A binder for this site has to cover a scattered set of hydrophobic side chains on strands, loops and a helix, while accommodating the polar backbone that runs between them. Burying the side chains is favorable, but a backbone group that loses its water needs a new hydrogen-bonding partner. The target was an AlpA family phage regulatory protein from Mesorhizobium, possibly a single domain of it, and the binder was a three-helix miniprotein of 67 residues. The structures and the effects on binding all came from a prediction model, so they are presumably sensible guesses, but none was measured.

Target sequence: MAKVYGAMTNATISVPRCKYVVEEFALDIMGWTASQLRYAQDYNGFPLPVRGMSVLVLETDDIARWARSRQYQVVRHTIGGT

Starting binder: SEDEFVIRTLQNMYIIIEKTGGKDDEVAREFLATYEKFKENPSADPEYIEEAERILRKVDAIFNPSN

The predicted pose of the binder on its target:
């Protein structure tokens, strides 16, 4: 028995419902190294940091949208519960 | 675990509040006080996690005005 429909290693990621995450948390969300994040931003359309912020952050809606387009399973955790 | 996720989300919001100067907001002050308790007692006690989630929801509303 063989499953041939591509990589099924795209993980389920948990994206918080807050609007922004710092870069270090984005790495943890995606399970990436900094190099993988940079590659995804440079070549695979991963969200860039929000311009004009005094802290380096990415929008969680953008991360979730990108991940869904790349066949990740995305869970948006409610901060105040399930 | 979900408890780890909540704690990481708390850390994330702490950094953003500190760097953006949001400490003057009353809800942000409540969040910071709650976070300091977690920092001193890093327990996954369900009561603390529930309180933190309630506060995070309030803080998140500051950054998501459309909801």
């Amino acid at each position: 028995m063989a499953k041939v429909y591509g990589a099924m290693t795209n993980a389920t990621i948990s994206v918080p419902r807050c609007k922004y995450v710092v870069e270090e948390f984005a790495l943890d969300i995606m399970g990436w190294t900094a190099s993988q994040l940079r590659y995804a931003q440079d070549y695979n359309g991963f969200p860039l940091p929000v311009r004009g912020m005094s802290v380096l952050v990415l929008e969680t809606d953008d991360i979730a949208r990108w991940a869904r387009s790349r066949q990740y399973q995305v869970v948006r955790h409610t901060i105040g519960g399930t | 675990s979900e408890d780890e996720f909540v704690i990481r989300t708390l850390q994330n919001m702490y950094i953003i509040i500190e760097k953006t100067g949001g400490k003057d907001d009353e809800v942000a002050r409540e969040f910071l006080a709650t976070y300091e308790k977690f920092k001193e007692n890093p327990s996954a006690d369900p009561e603390y996690i529930e309180e933190a989630e309630r506060i995070l929801r309030k803080v998140d509303a500051i950054f998501n005005p459309s909801n």

Helix 1 of the binder made most of the starting interface. Its F5 lay against target S14, P16, F25 and H77, and its R8 formed a salt bridge with target D28. Binder N12 hydrogen-bonded to the backbone of target Y20 and V22, while binder I15 and I16 together covered target Y20, V22 and V57. From helix 3, E53 and L56 met target I79, D60 bonded to the backbone of target K19, and F63 touched target Y20. Every mutation below was in the binder and was made on the running best.

The first variant combined E53K and N64S, and its predicted affinity was about the same. The lysine in helix 3 rested on target I79 and G80 as the glutamate had, suggesting that charge mattered little there. Loop residue N64 had only grazed target K19, and serine found no steady partner. Binder D60 lost its backbone hydrogen bond and binder F63 left target Y20, at no evident net cost. Neither mutation was kept.

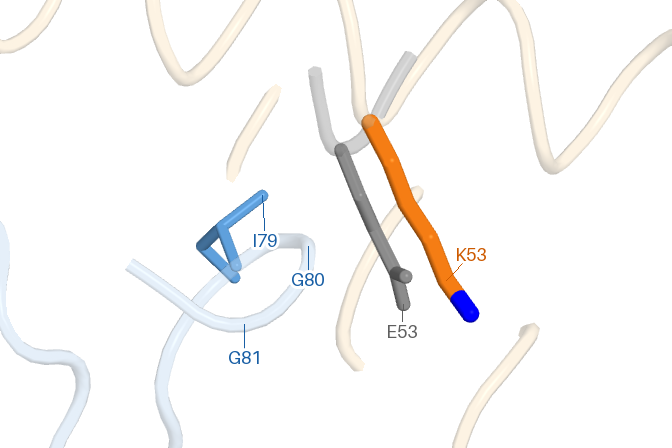
E53K beside target I79, G80 and G81, with the old side chain in gray, the new one in orange and target residues in blue. The close-ups each come from a single predicted structure, whose polar contacts are dashed; the text counts only contacts that most of the models share.

T9I, in helix 1, was predicted to be neutral. Threonine had only brushed target P16, C18 and F25, whereas isoleucine settled against P16, F25 and I79. A hydrocarbon side chain suits that nonpolar patch, but the fuller contact brought no clear advantage, and the starting design remained the running best.

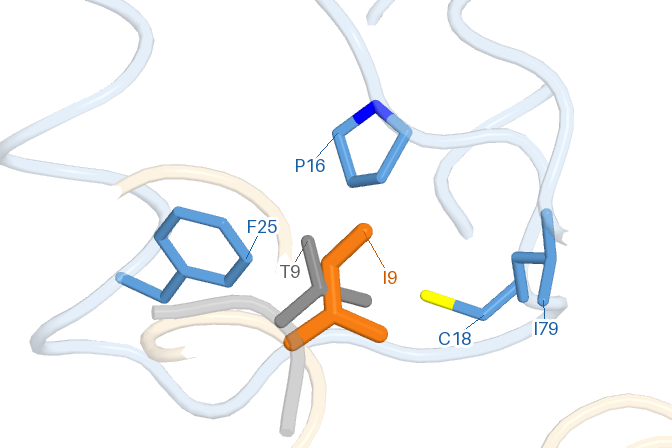
T9I with target P16, C18, F25 and I79.

Pairing T20Y with F63V also left predicted binding about where it was. The tyrosine in helix 1 kept the threonine's contact with target V55 and reached target M53, while the valine in helix 3 met M53 in place of target Y20. Binder D60 exchanged its backbone hydrogen bond to target K19 for a salt bridge, and binder L56 left target I79. These changes may have cancelled out, and the pair was not kept.

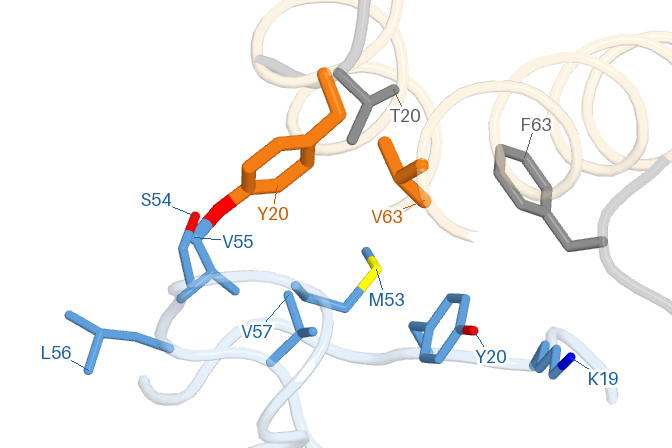
T20Y and F63V near target K19, Y20, M53 and V55.

A variant with R8K, I16Q and K19L, all in helix 1, was predicted to bind much more weakly. It could not be placed reliably on the target, so there were no new contacts to inspect. Lysine preserved the charge that had faced target D28, and leucine seemed compatible with target V55. Glutamine, however, put a polar amide where isoleucine had covered target Y20, V22 and V57, making it a plausible but unproven cause.

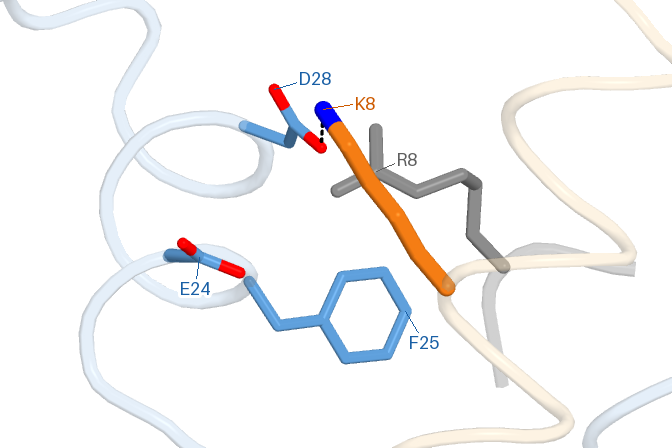
R8K with target E24, F25 and D28.

N12W on its own gave a large predicted loss. In the middle of helix 1, the asparagine had bonded to the backbone of target Y20 and V22 while fitting against V21 and F25. Its small amide can both donate and accept hydrogen bonds, a good match for the edge of a strand. Tryptophan cannot reproduce that pairing and was probably too bulky as well, and no convincing complex emerged.

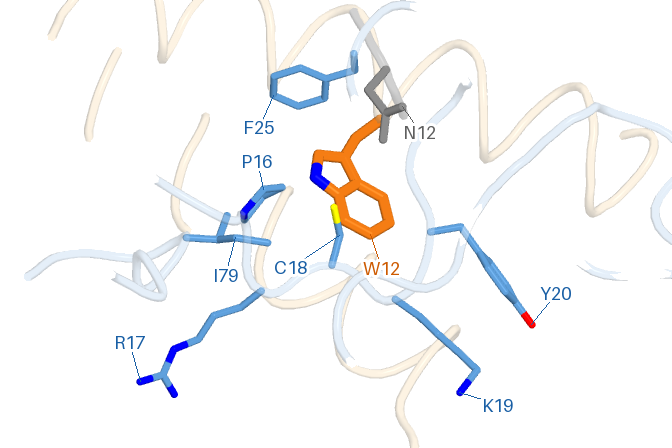
N12W laid onto the earlier design's pose, with target residues including C18, Y20 and F25.

Together, N12P, L56V and N64L came out far behind in the prediction, again without a dependable binding mode. Proline removed the amide at binder position 12 and probably distorted helix 1, since it lacks a backbone NH. Valine shortened the helix 3 side chain that had reached target I79, and leucine replaced a marginal loop contact. The proline was the likeliest cause, though the three were not separated.

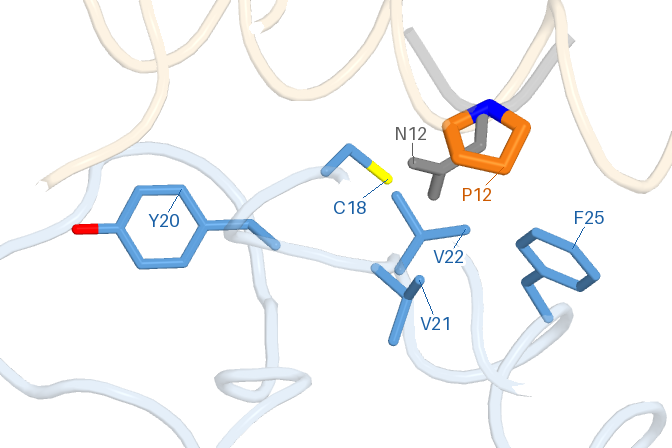
N12P laid onto the earlier design's pose, with target C18, Y20, V21, V22 and F25.

K19L with N64R made no appreciable difference to predicted affinity and was not carried forward. Leucine lay against target V55 as the binder's lysine had, so a stretch of hydrocarbon was apparently enough there. Arginine at binder position 64 only skimmed target K19, like the asparagine before it.

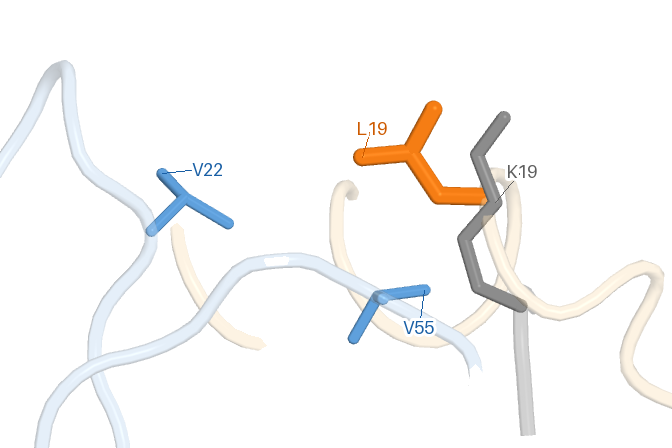
Binder mutation K19L beside target V22 and V55.

The combination of T9Y, I16L and F63Y was predicted to bind more weakly, and its placement was uncertain. Tyrosine may have been too large for the space by target P16, C18 and F25. Alternatively, leucine may have fitted less well over target V22 and V57, or the added hydroxyl at binder position 63 may have been unwelcome near target Y20.

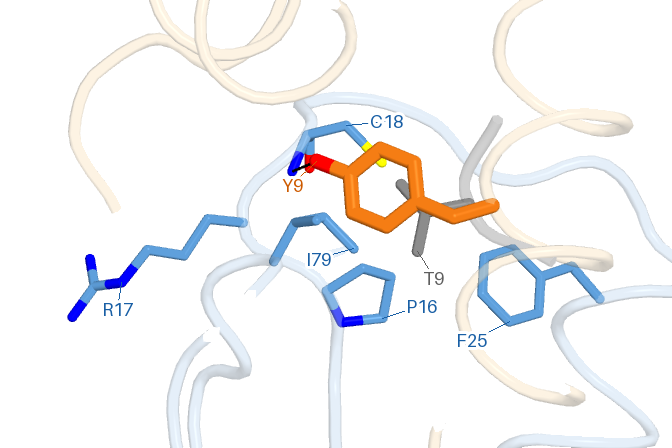
T9Y with target P16, R17, C18, F25 and I79.

T34E, in helix 2, came out ahead in the prediction and became the running best. Neither threonine nor glutamate made a steady contact with the target. Elsewhere, binder R57 replaced binder E53 against target I79, and binder D60 lost its hydrogen bond to the backbone of target K19. These contacts did not explain the gain, although glutamate generally favors a helix more than threonine does and may have steadied the fold.

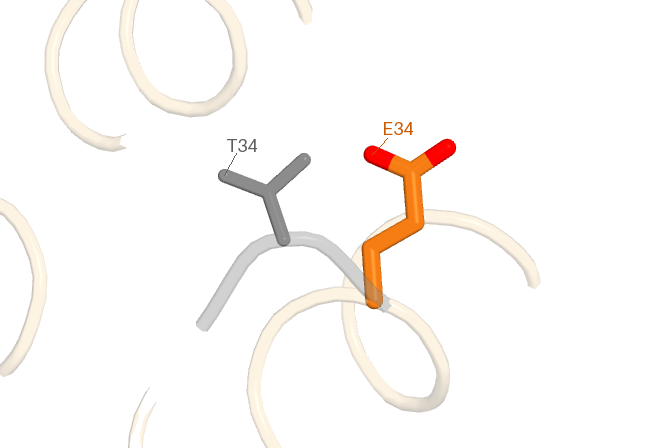
T34E, with no target residue close enough to be drawn.

Tested alone, R8K was predicted to be neutral and was not kept. Lysine lay along target F25 and paired with target D28 just as arginine had, so either flexible cation seemed to serve. Since K19L had also been tolerated, suspicion for the earlier loss with R8K, I16Q and K19L fell more heavily on the glutamine.

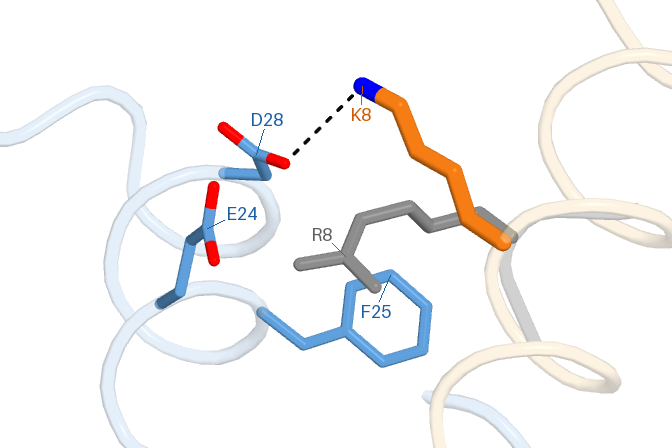
R8K next to target E24, F25 and D28.

With E2K, R8H and L56F, predicted affinity was much lower, and no trustworthy pose was found. Histidine is shorter than arginine or lysine and mostly uncharged, so it probably could not maintain the salt bridge to target D28. The charge reversal at binder position 2, near target G81, and the larger side chain facing target I79 could also have contributed.

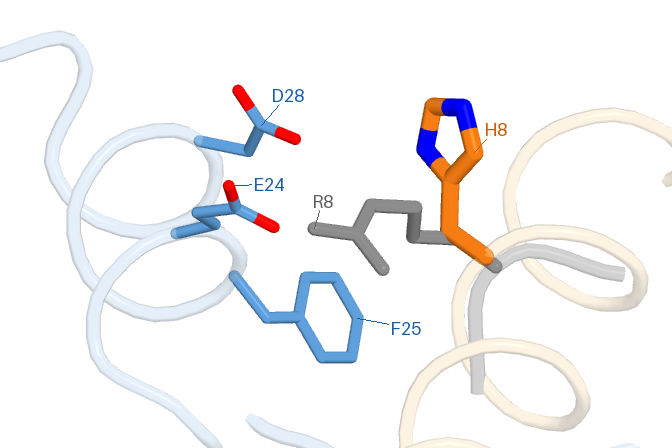
R8H with target E24, F25 and D28.

F5K with N64D was predicted to be strongly deleterious. In the running best, the F5 ring nestled among target S14, V15, P16, F25 and H77, while binder N64 hardly reached target R17. The variant had no well-defined position on the target. Putting a charge in place of an aromatic ring in that largely nonpolar setting seemed the more likely cause, although the aspartate could not be excluded.

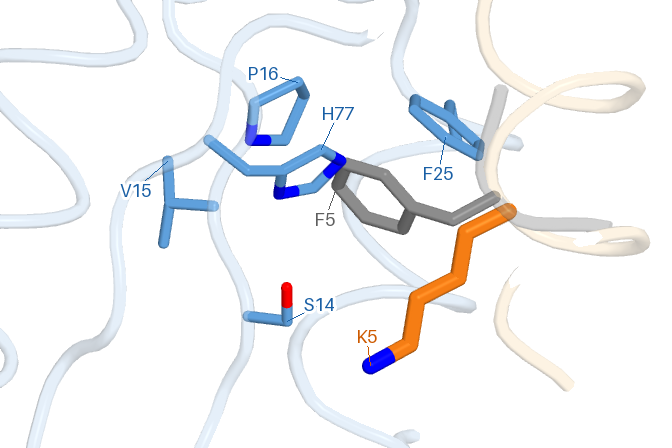
F5K among target S14, V15, P16, F25 and H77.

The variant carrying T9I, K37A and I49V was predicted to bind much more tightly and became the running best. Binder I9 pressed against target P16 and F25, which threonine had only grazed. In helix 2, A37 met target I79 where lysine had made no steady contact, while position 49 in helix 3 stayed out of the interface.

The binder also shifted on the target. Its E26 formed a salt bridge with target K19, its V27 met target Y20 and its E30 met target C18. In exchange, binder E53 and L56 left target G80 and I79, and binder F5 left target V15. A small alanine may have let helix 2 approach more closely. T9I had been neutral in the starting design, so the gain plausibly depended on the combination, and no single mutation could be credited.

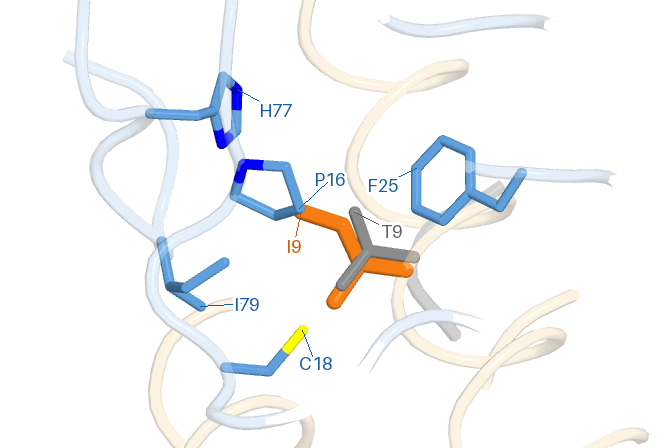
T9I with target P16, C18, F25, H77 and I79.

Introducing E2K, E34P and N41Y produced a large predicted loss. Binder position 2 gave up a glancing contact with target H77, proline still touched target I79 as glutamate now did, and the tyrosine in the loop gained a contact with target G80. Such modest changes hardly accounted for the result. Proline may have disrupted helix 2, which by then lay against the target.

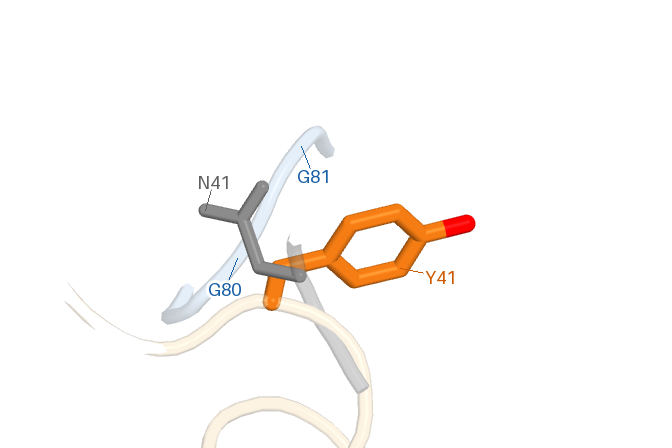
N41Y beside target G80 and G81.

N12V with D24M fell far behind in the prediction and gave no reliable complex. Loop residue D24 had been at the fringe of the interface, near target Y20 and M53, whereas binder N12 had still been bonded to the backbone of target Y20 and V22. Valine is close to asparagine in size, but its side chain cannot hydrogen-bond. Loss of the amide was thus an explanation that fitted the tryptophan, proline and valine variants alike.

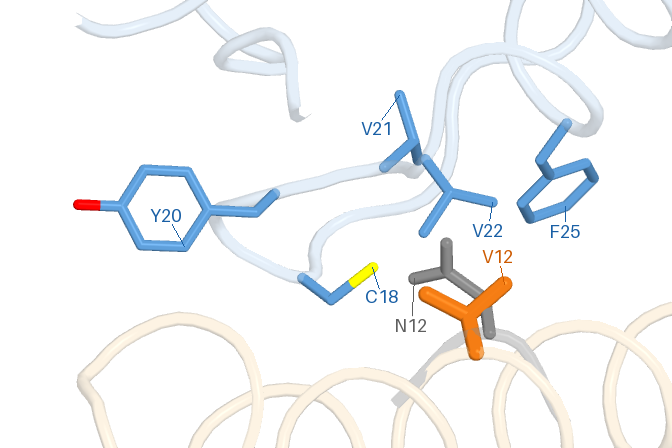
N12V laid onto the earlier design's pose, with target C18, Y20, V21, V22 and F25.

N41Q left predicted affinity essentially unchanged. The longer side chain reached from its loop to target I79, where asparagine had had no steady partner, but binder F5 lost its contact with target P16. The exchange apparently brought no net benefit, and the running best kept its asparagine.

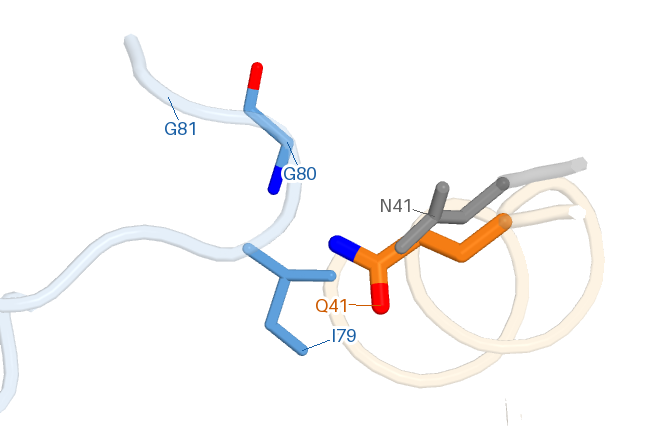
N41Q with target I79, G80 and G81.

E30T and E34L, both in helix 2, were together predicted to weaken binding greatly. Binder E30 had lain against target C18 and K19 and hydrogen-bonded to the K19 backbone, and the shorter threonine kept none of this. Leucine preserved the contact with target I79. Binder V27 also left target Y20, while binder I9 gained target C18. The contacts pointed toward lost reach at position 30, though removing the charge at position 34 may have mattered too.

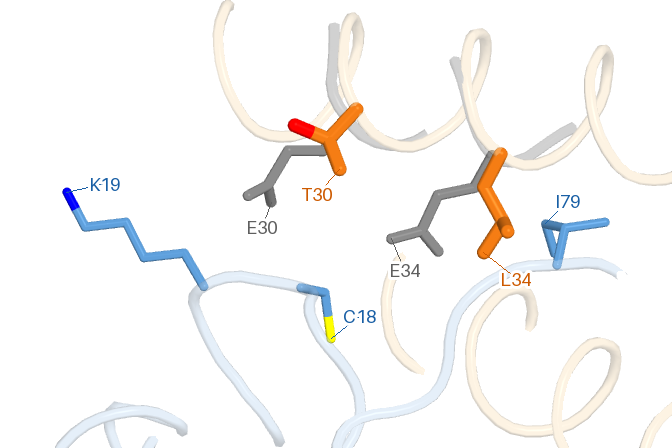
E30T and E34L with target C18, K19 and I79.

For F5H with I9V, predicted affinity was lower. Histidine stayed against target P16 and H77 but lost the phenylalanine's contacts with target S14 and F25. Valine still met target P16 and F25, with one carbon fewer than isoleucine. Both mutations reduced the hydrophobic surface on this part of helix 1, which probably left the target's patch less well covered.

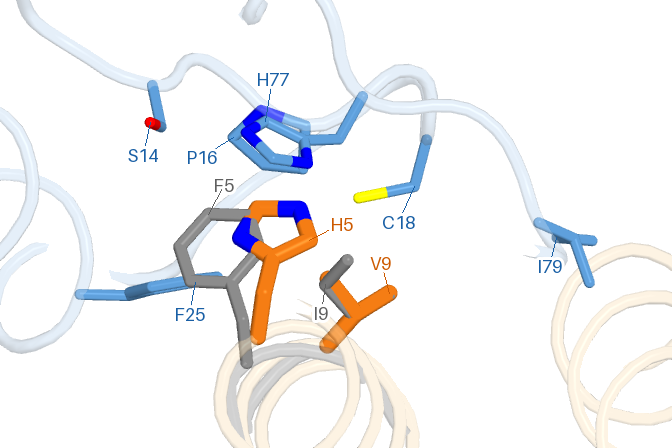
F5H and I9V with target residues including S14, P16, F25 and H77.

R8K combined with M13Q gave a predicted gain, and both were carried forward. Lysine retained the contact with target F25 and the salt bridge to D28, and glutamine lay against target C18 as methionine had. The differences appeared elsewhere: binder E34 gained hydrogen bonds to target H77 and the backbone of G80, binder V6 met target G80, and binder V27 left target Y20. R8K had been neutral in an earlier background, which hinted at a role for the glutamine, perhaps through a small adjustment in how the helices sat, but M13Q was never tested alone.

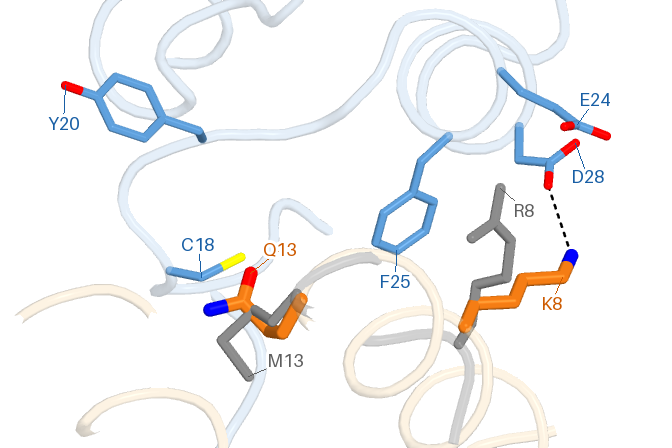
R8K and M13Q with target C18, Y20, E24, F25 and D28.

That variant was the best of the run. It carried R8K, T9I, M13Q, T34E, K37A and I49V, and was predicted to bind much more tightly than the starting design, through a confidently modelled interface built mainly from helices 1 and 2.

Final binder: SEDEFVIKILQNQYIIIEKTGGKDDEVAREFLAEYEAFKENPSADPEYVEEAERILRKVDAIFNPSN

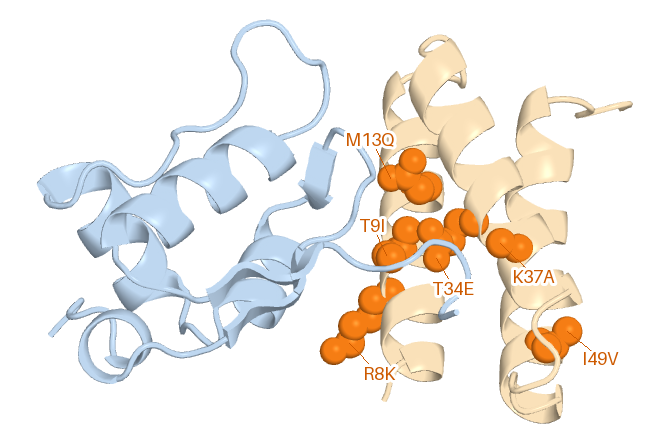
The whole final complex, with the target in pale blue, the binder in pale orange and the side chains that differ from the start as orange spheres.

The predictions favored a binder that satisfied the target's exposed backbone and surrounded those hydrogen bonds with hydrophobic packing. On helix 1, this meant asparagine at position 12 for the backbone of target Y20 and V22, phenylalanine at 5 and isoleucine at 9 over target P16 and F25, and a long cation, lysine or arginine, at 8 for target D28. Isoleucine at binder position 16 appeared to suit target Y20, V22 and V57, and glutamine at 13 was accommodated beside target C18. On helix 2, the favored arrangement had glutamate at 30 reaching the backbone of target K19, glutamate at 34 bonding to target H77 and G80, and a small alanine at 37 against target I79.

The clearest thing to avoid was replacing binder N12. On the less direct evidence of combined mutations, the predictions also disfavored polar residues at binder positions 5 and 16, histidine at 8, a bulky ring at 9, a short side chain at 30, and proline within either contacting helix.